The binder covers a mostly β-strand surface of its target, where a hydrophobic patch is bordered by loops, several basic side chains and the C-terminal tail. The target is a ubiquitin Mut7-C domain-containing protein from Rhodospirillales, possibly just one domain of it.

Target sequence: MNLTVKLFASFAQYLPPEAKKQTMSVDVDEGVRVGQVLLQCGVPLDECRLVIINGITHTNPAFSLEMELFPGDTLAVLPKVH

Starting binder, a helical miniprotein of 79 residues: SEEVNRVIKKVLDEYDEEADKRELTNIEEMELLIRFFERALKRAKQAPNPDQEAIALLKLIKAILEQAAKGEEILSKSQ

Predicted starting complex, target first:
Amino acid sequence: MNLTVKLFASFAQYLPPEAKKQTMSVDVDEGVRVGQVLLQCGVPLDECRLVIINGITHTNPAFSLEMELFPGDTLAVLPKVH
Amino acid sequence: SEEVNRVIKKVLDEYDEEADKRELTNIEEMELLIRFFERALKRAKQAPNPDQEAIALLKLIKAILEQAAKGEEILSKSQ
């Protein structure tokens, strides 16, 4: 299945060089969860602060990283403040 | 809350539309996002019945973006 993944702020460092709008397209197996997709992108999960799925903001990574994704979903993530 | 989700989605949609119109560097993309979230934060603070959850979340997002933009600027200068 295809997902749209947006890596904002310092997470933009994990985007491929051709990426625009801090966005990449990712092909993954069905039934994957947020954390699995982010790991595939090289994103450290312990740095995740906010997860936005289809315009819905999830403020607790302990729960949002375990949420299942579906075909055509948009996933946006923002890191912690240091 | 439904209001904060609507505001954040609107900002991200507006960013996507604007970023499609021109070629931007990574720092310019971050600065554009900061500007759009700053505008949304100002509107949220000026609302007749301000939503404090929305304000707090918009402040957090702006802080995340500003930290990243500052870090990018420092790395650029050190090269």
């Amino acid at each position: 299945m295809n997902l749209t993944v947006k890596l904002f702020a310092s997470f933009a460092q994990y985007l491929p060089p051709e990426a625009k709008k801090q966005t990449m397209s990712v092909d993954v197996d069905e039934g994957v969860r947020v954390g699995q997709v982010l790991l595939q992108c090289g994103v450290p999960l312990d740095e995740c602060r906010l997860v936005i799925i289809n315009g819905i903001t999830h403020t607790n990574p302990a729960f949002s990283l375990e949420m299942e994704l579906f075909p055509g979903d948009t996933l946006a993530v923002l890191p912690k403040v240091h | 809350s439904e209001e904060v989700n609507r505001v954040i989605k609107k900002v991200l949609d507006e960013y996507d539309e604007e970023a499609d119109k021109r070629e931007l560097t990574n720092i310019e993309e971050m600065e554009l996002l900061i500007r759009f979230f700053e505008r949304a934060l100002k509107r949220a603070k000026q609302a007749p019945n301000p939503d404090q959850e929305a304000i707090a979340l918009l402040k957090l997002i702006k802080a995340i973006l500003e930290q990243a933009a500052k870090g990018e600027e420092i790395l650029s200068k050190s090269q």

Nothing here has been tested at the bench: all structures and changes in binding are computed predictions. Each mutant is made from, and compared with, the best design so far, called the reference. Substitutions are always in the binder.

## Mutant 1: Q67E

Problem: Gln67, in helix 3, lies against target Val81 and His82 and hydrogen-bonds to the His82 backbone. What happens if Q67E makes it acidic?

Solution: Predicted affinity is essentially unchanged, so the reference stays. Glutamate keeps the same contacts, probably because it matches glutamine in shape and can also accept hydrogen bonds.

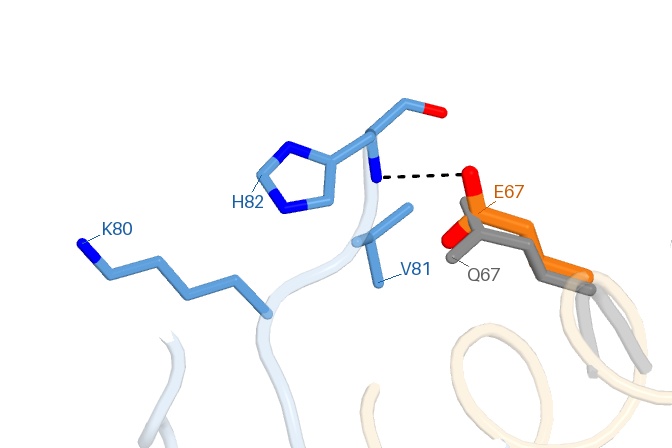
Q67E beside target Lys80, Val81 and His82, with the old side chain gray, the new one orange and the target's residues blue. In every panel, a dashed line is a polar contact in that particular model; the text goes by what most predictions agree on, which may be fewer bonds.

## Mutant 2: L65W

Problem: Leu65, in helix 3, touches target Ala9. How does the much bulkier L65W fare?

Solution: Predicted affinity increases, and this becomes the reference. Tryptophan reaches target Phe8 and Leu78 as well as Ala9, suggesting that leucine leaves hydrophobic surface uncovered. Other contacts rearrange, with binder Ile61 gaining target Leu78 and binder Leu33 losing Phe8.

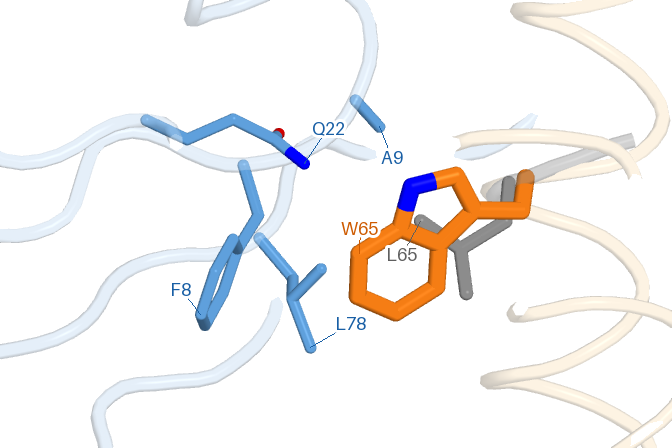
L65W with target Phe8, Ala9, Gln22 and Leu78.

## Mutant 3: D20E

Problem: Asp20, in helix 1, rests against target Lys21 and forms a salt bridge with it. What does D20E do, with the same charge on a longer side chain?

Solution: The mutant ranks far worse, and no reliable binding pose emerges. The salt bridge may depend on aspartate's shorter reach.

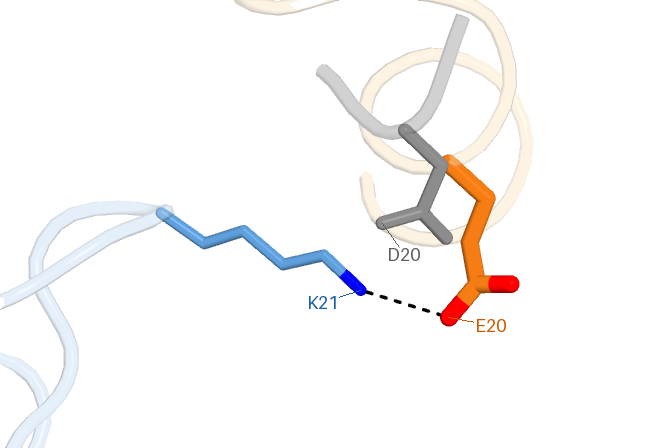
D20E near target Lys21.

## Mutant 4: I8N

Problem: Ile8, in helix 1, leans on target Thr57. How does the polar substitution I8N compare?

Solution: It is a much poorer predicted binder. Asparagine hydrogen-bonds to Thr57, but the pose shifts: binder Asn5 loses its bond to the Thr57 backbone, and binder Leu12 leaves target Phe8. Nonpolar packing here apparently helps seat the helix.

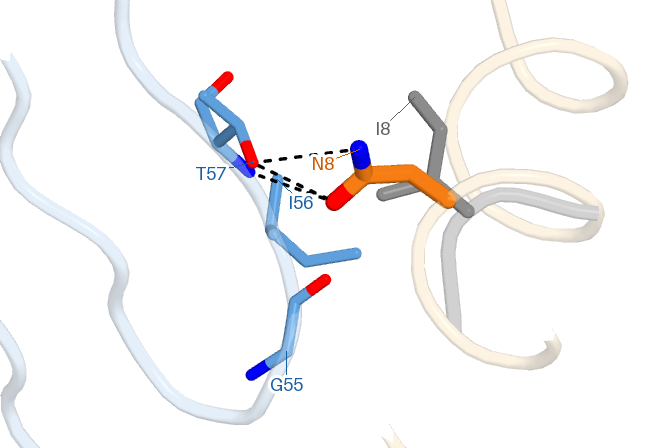
I8N with target Gly55, Ile56 and Thr57, the old binder superimposed on the new pose.

## Mutant 5: Q67V

Problem: Gln67 now hydrogen-bonds to the backbone of target Lys80 and His82 while touching Val81. What follows from Q67V?

Solution: Predicted affinity falls sharply, and the binder cannot be placed with confidence. Unlike glutamine or glutamate, valine is short and has no side-chain hydrogen bond to offer the tail, which likely explains the loss.

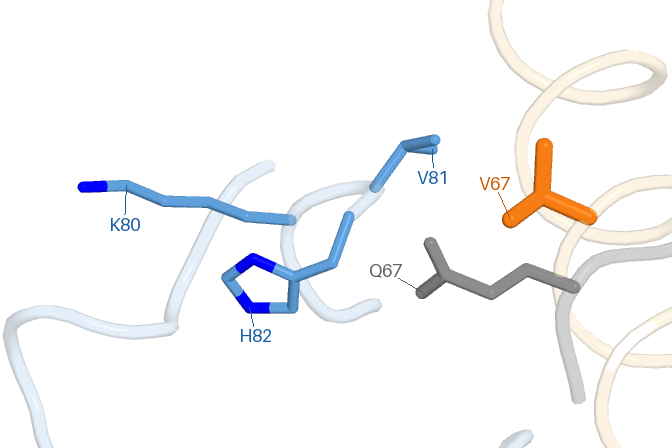
Q67V with target Lys80, Val81 and His82.

## Mutant 6: L60I

Problem: Leu60, in helix 3, sits against target Arg49 and Leu50. Does the isomer swap L60I matter?

Solution: This mutant is expected to be a far weaker binder. Isoleucine only grazes target Arg49 and Val81, and neighboring binder Ile61 loses target Leu78. Branching close to the backbone probably fits this spot badly.

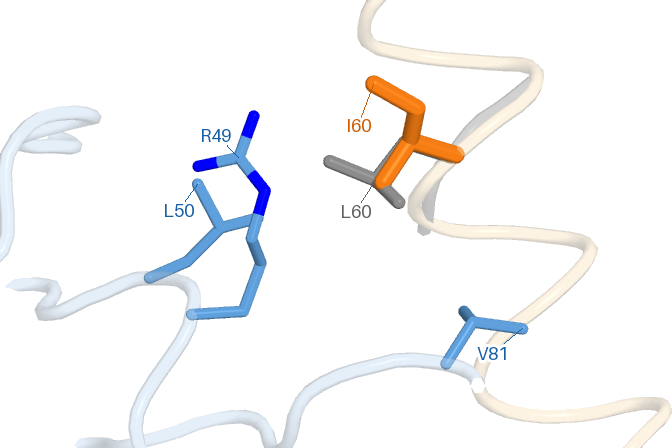
L60I with target Arg49, Leu50 and Val81.

## Mutant 7: Y15E

Problem: Tyr15, in helix 1, lies along target Lys21 and hydrogen-bonds to target Gln22. What is the effect of Y15E?

Solution: Predicted affinity decreases steeply, with no dependable pose. The nearby lysine might seem to invite an acid, but glutamate may be too short for these contacts, or unwelcome beside the binder's own Asp16.

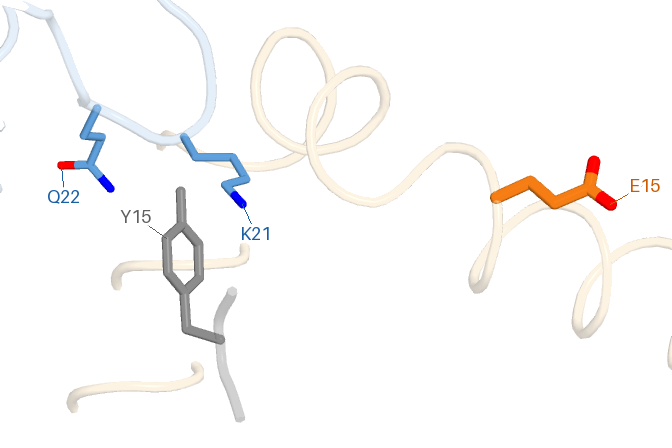
Y15E with target Lys21 and Gln22, the mutant overlaid on the earlier design's pose.

## Mutant 8: L12V

Problem: Leu12, in helix 1, meets the ring of target Phe8. What comes of shortening it with L12V?

Solution: The design ranks much worse. Valine still touches Phe8, so the contacts alone do not explain this. Its smaller volume or lower helix propensity may be responsible.

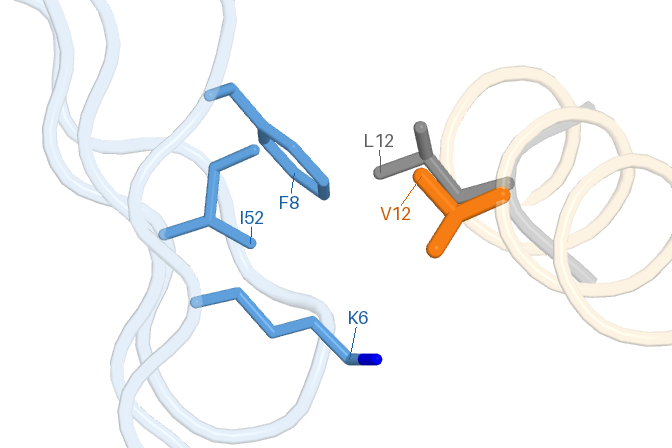
L12V with target Lys6, Phe8 and Ile52.

## Mutant 9: E29Q+Q67E

Problem: Glu29, in helix 2, only brushes target Lys21 and Gln22, while Gln67 holds the target's tail. How does E29Q+Q67E perform?

Solution: Predicted affinity falls a long way, and the pose becomes uncertain. Q67E alone was neutral in the starting design, which casts suspicion on E29Q or the combination, but neither substitution is isolated on this reference.

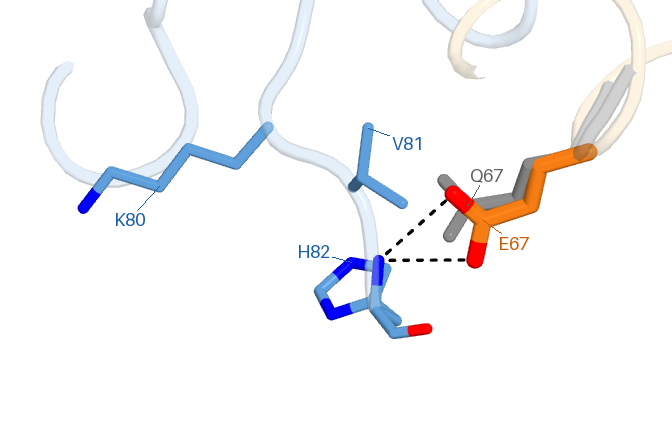
The Q67E substitution of the pair, with target Lys80, Val81 and His82.

## Mutant 10: N5S+W65F

Problem: Asn5, in helix 1, touches target Ile56 and hydrogen-bonds to the Thr57 backbone. Trp65 covers target Phe8, Ala9 and Leu78. What happens when N5S+W65F shrinks both?

Solution: The result is a better predicted binder and the new reference. Serine keeps the backbone bond, phenylalanine keeps tryptophan's partners, and binder Met30 gains target Ala9, although binder Tyr15 loses its bond to target Gln22. Smaller side chains may let the helices settle more snugly, but the credit cannot be divided.

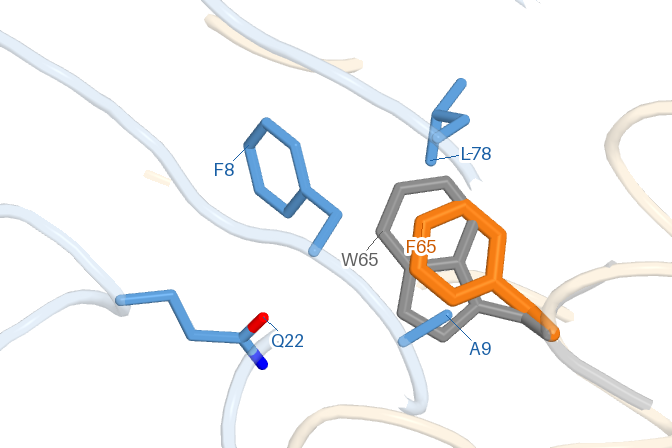
The W65F substitution of the pair, with target Phe8, Ala9, Gln22 and Leu78.

## Mutant 11: L12F

Problem: Leu12 still contacts target Phe8. What does enlarging it with L12F do?

Solution: The mutant ranks about level, and the reference is kept. Phenylalanine touches Phe8 and adds target Ile52. Taken with L12V, this suggests that leucine's bulk is needed but more brings little.

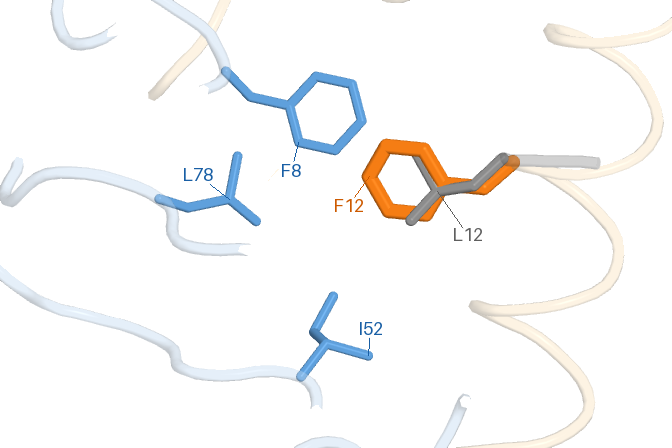
L12F with target Phe8, Ile52 and Leu78.

## Mutant 12: E29H

Problem: Glu29 now hydrogen-bonds to target Gln22. How does E29H affect the design?

Solution: Predicted affinity holds steady, and the substitution is not adopted. Histidine merely skims target Lys21 and Gln22, so neither the bond nor the negative charge seems essential in this reference.

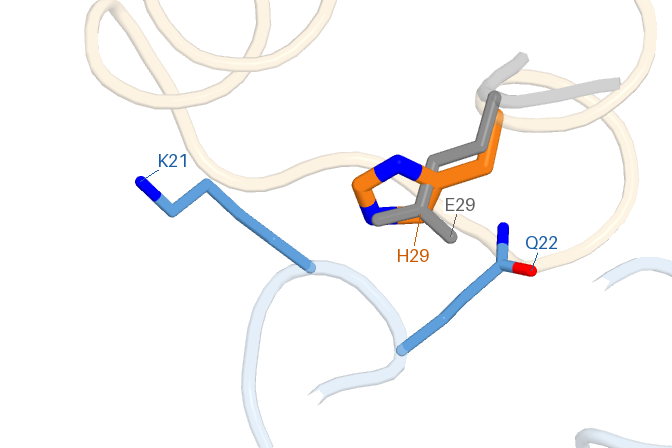
E29H with target Lys21 and Gln22.

## Mutant 13: A63S

Problem: Ala63, in helix 3, makes only glancing contact with target Val81. Does the hydroxyl added by A63S make a difference?

Solution: The ranking hardly moves, leaving the reference in place. Serine is just as marginal a neighbor of Val81 and apparently finds no target partner for its hydroxyl.

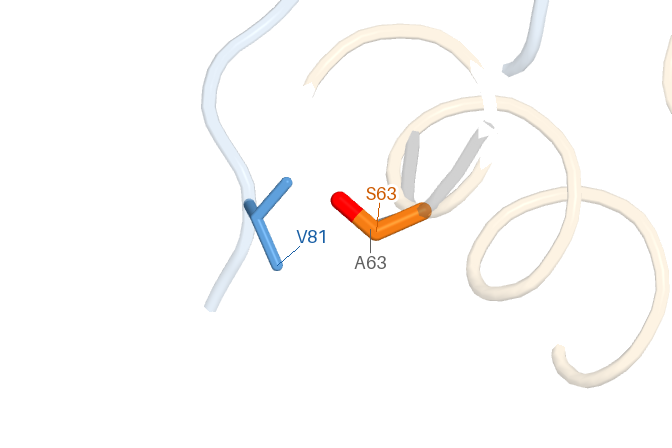
A63S near target Val81.

## Mutant 14: L60E

Problem: Leu60 here rests against target Arg49. What happens when L60E puts an acid in its place?

Solution: The mutant is expected to bind about as well, and is not carried forward. Glutamate stays against Arg49 and forms a salt bridge with it, perhaps offset by binder Ile64 losing target Leu78. Like leucine and unlike isoleucine, it is unbranched near the backbone.

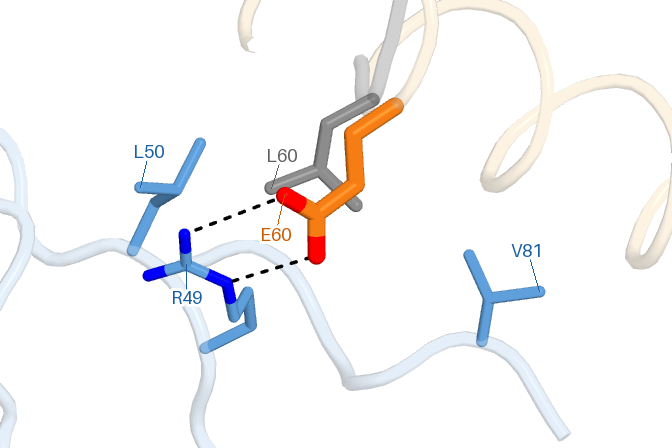
L60E with target Arg49, Leu50 and Val81.

## Mutant 15: Y15K

Problem: Tyr15 now leans on target Phe8. How does the positively charged Y15K compare?

Solution: Predicted affinity rises, making this the reference. Lysine hydrogen-bonds to target Gln22, and binder Leu60 regains target Leu50, though some packing around target Lys21 and Gly55 is lost. Given the result with glutamate, a long hydrogen-bond donor seems to suit this position.

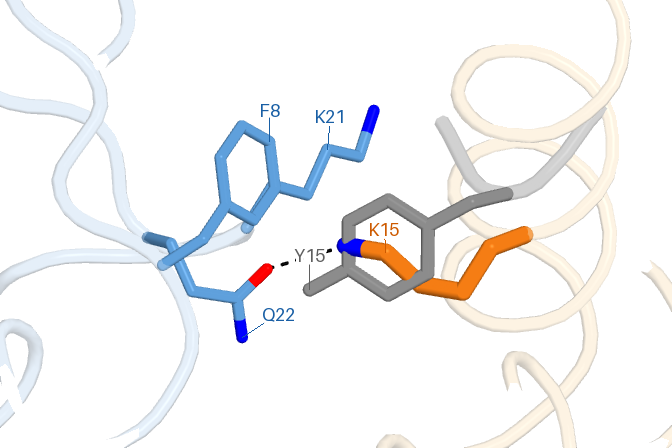
Y15K with target Phe8, Lys21 and Gln22.

## Mutant 16: Q67E

Problem: Gln67 still bonds to the backbone of target Lys80 and His82 and touches Val81. What does Q67E do in this setting?

Solution: Predicted affinity is again about the same, so glutamine stays. Glutamate keeps Val81 and the His82 bond but not the Lys80 bond. Elsewhere, binder Glu23 pairs with target Lys20 while binder Leu60 loses target Leu50, and these changes may cancel.

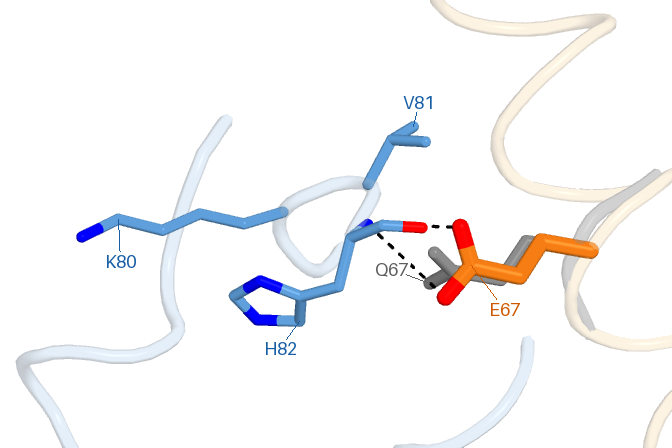
Q67E in the current reference, with target Lys80, Val81 and His82.

## Mutant 17: N26R+G71E

Problem: Neither Asn26, in helix 2, nor Gly71, in helix 3, touches the target consistently. What does N26R+G71E bring?

Solution: The pair ranks far worse and yields no trustworthy pose. Contacts offer no explanation. Glycine can adopt backbone angles that other residues resist, so replacing it might strain the binder, but arginine could also contribute.

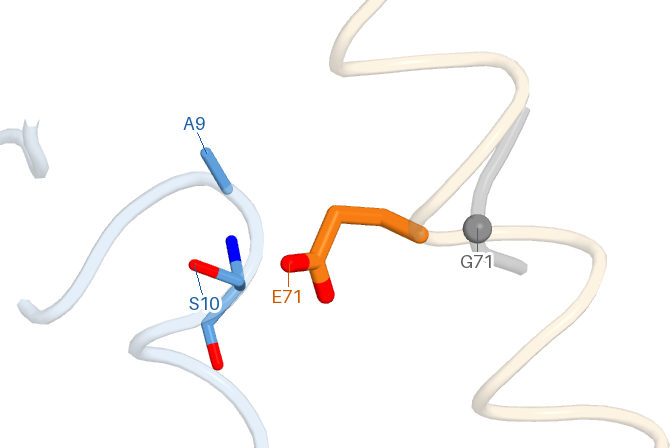
The G71E substitution with target Ala9 and Ser10, the mutant overlaid on the earlier design's pose.

## Mutant 18: N26R

Problem: Asn26 has no lasting partner on the target. How does N26R fare alone?

Solution: Predicted affinity shows no real change, and the reference stands. Arginine reaches target Ala12 without evident benefit. The previous loss therefore probably comes from G71E, alone or in combination.

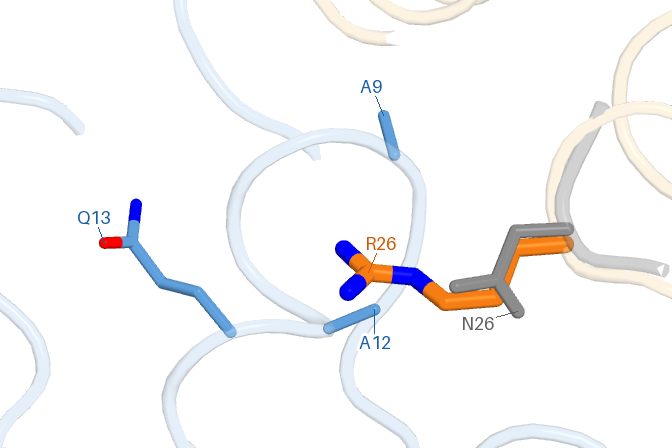
N26R with target Ala9, Ala12 and Gln13.

## What the target wants

The best design overall is mutant 15, which carries N5S+Y15K+L65F relative to the start. It ranks far better than the starting binder, and its interface is predicted with confidence.

Final sequence: SEEVSRVIKKVLDEKDEEADKRELTNIEEMELLIRFFERALKRAKQAPNPDQEAIALLKLIKAIFEQAAKGEEILSKSQ

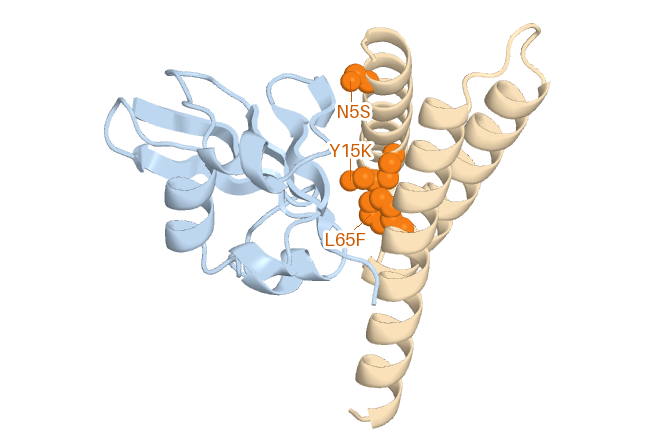
The final complex, with the target pale blue, the binder pale orange and side chains that differ from the start as orange spheres.

The predictions favor a hydrophobic center. An aromatic ring at binder position 65 covers target Phe8, Ala9 and Leu78, position 12 needs at least leucine's bulk against Phe8, and nonpolar Ile8 meets target Thr57. Binder Leu57, Ile61 and Ile64, never varied, extend the packing across target Leu50, Leu78 and Val81.

Around the rim, they favor polar side chains of suitable reach: lysine at 15 for target Gln22, aspartate at 20 for target Lys21, and glutamine or glutamate at 67 for the tail's backbone. Serine at 5 can bond to the Thr57 backbone, and position 60 accepts leucine or glutamate beside target Arg49.

The predictions argue against β-branched residues at 12, 60 and 67, asparagine at 8, and glutamate at 15 or 20. Less certainly, they also argue against replacing Gly71 with glutamate or combining E29Q with Q67E.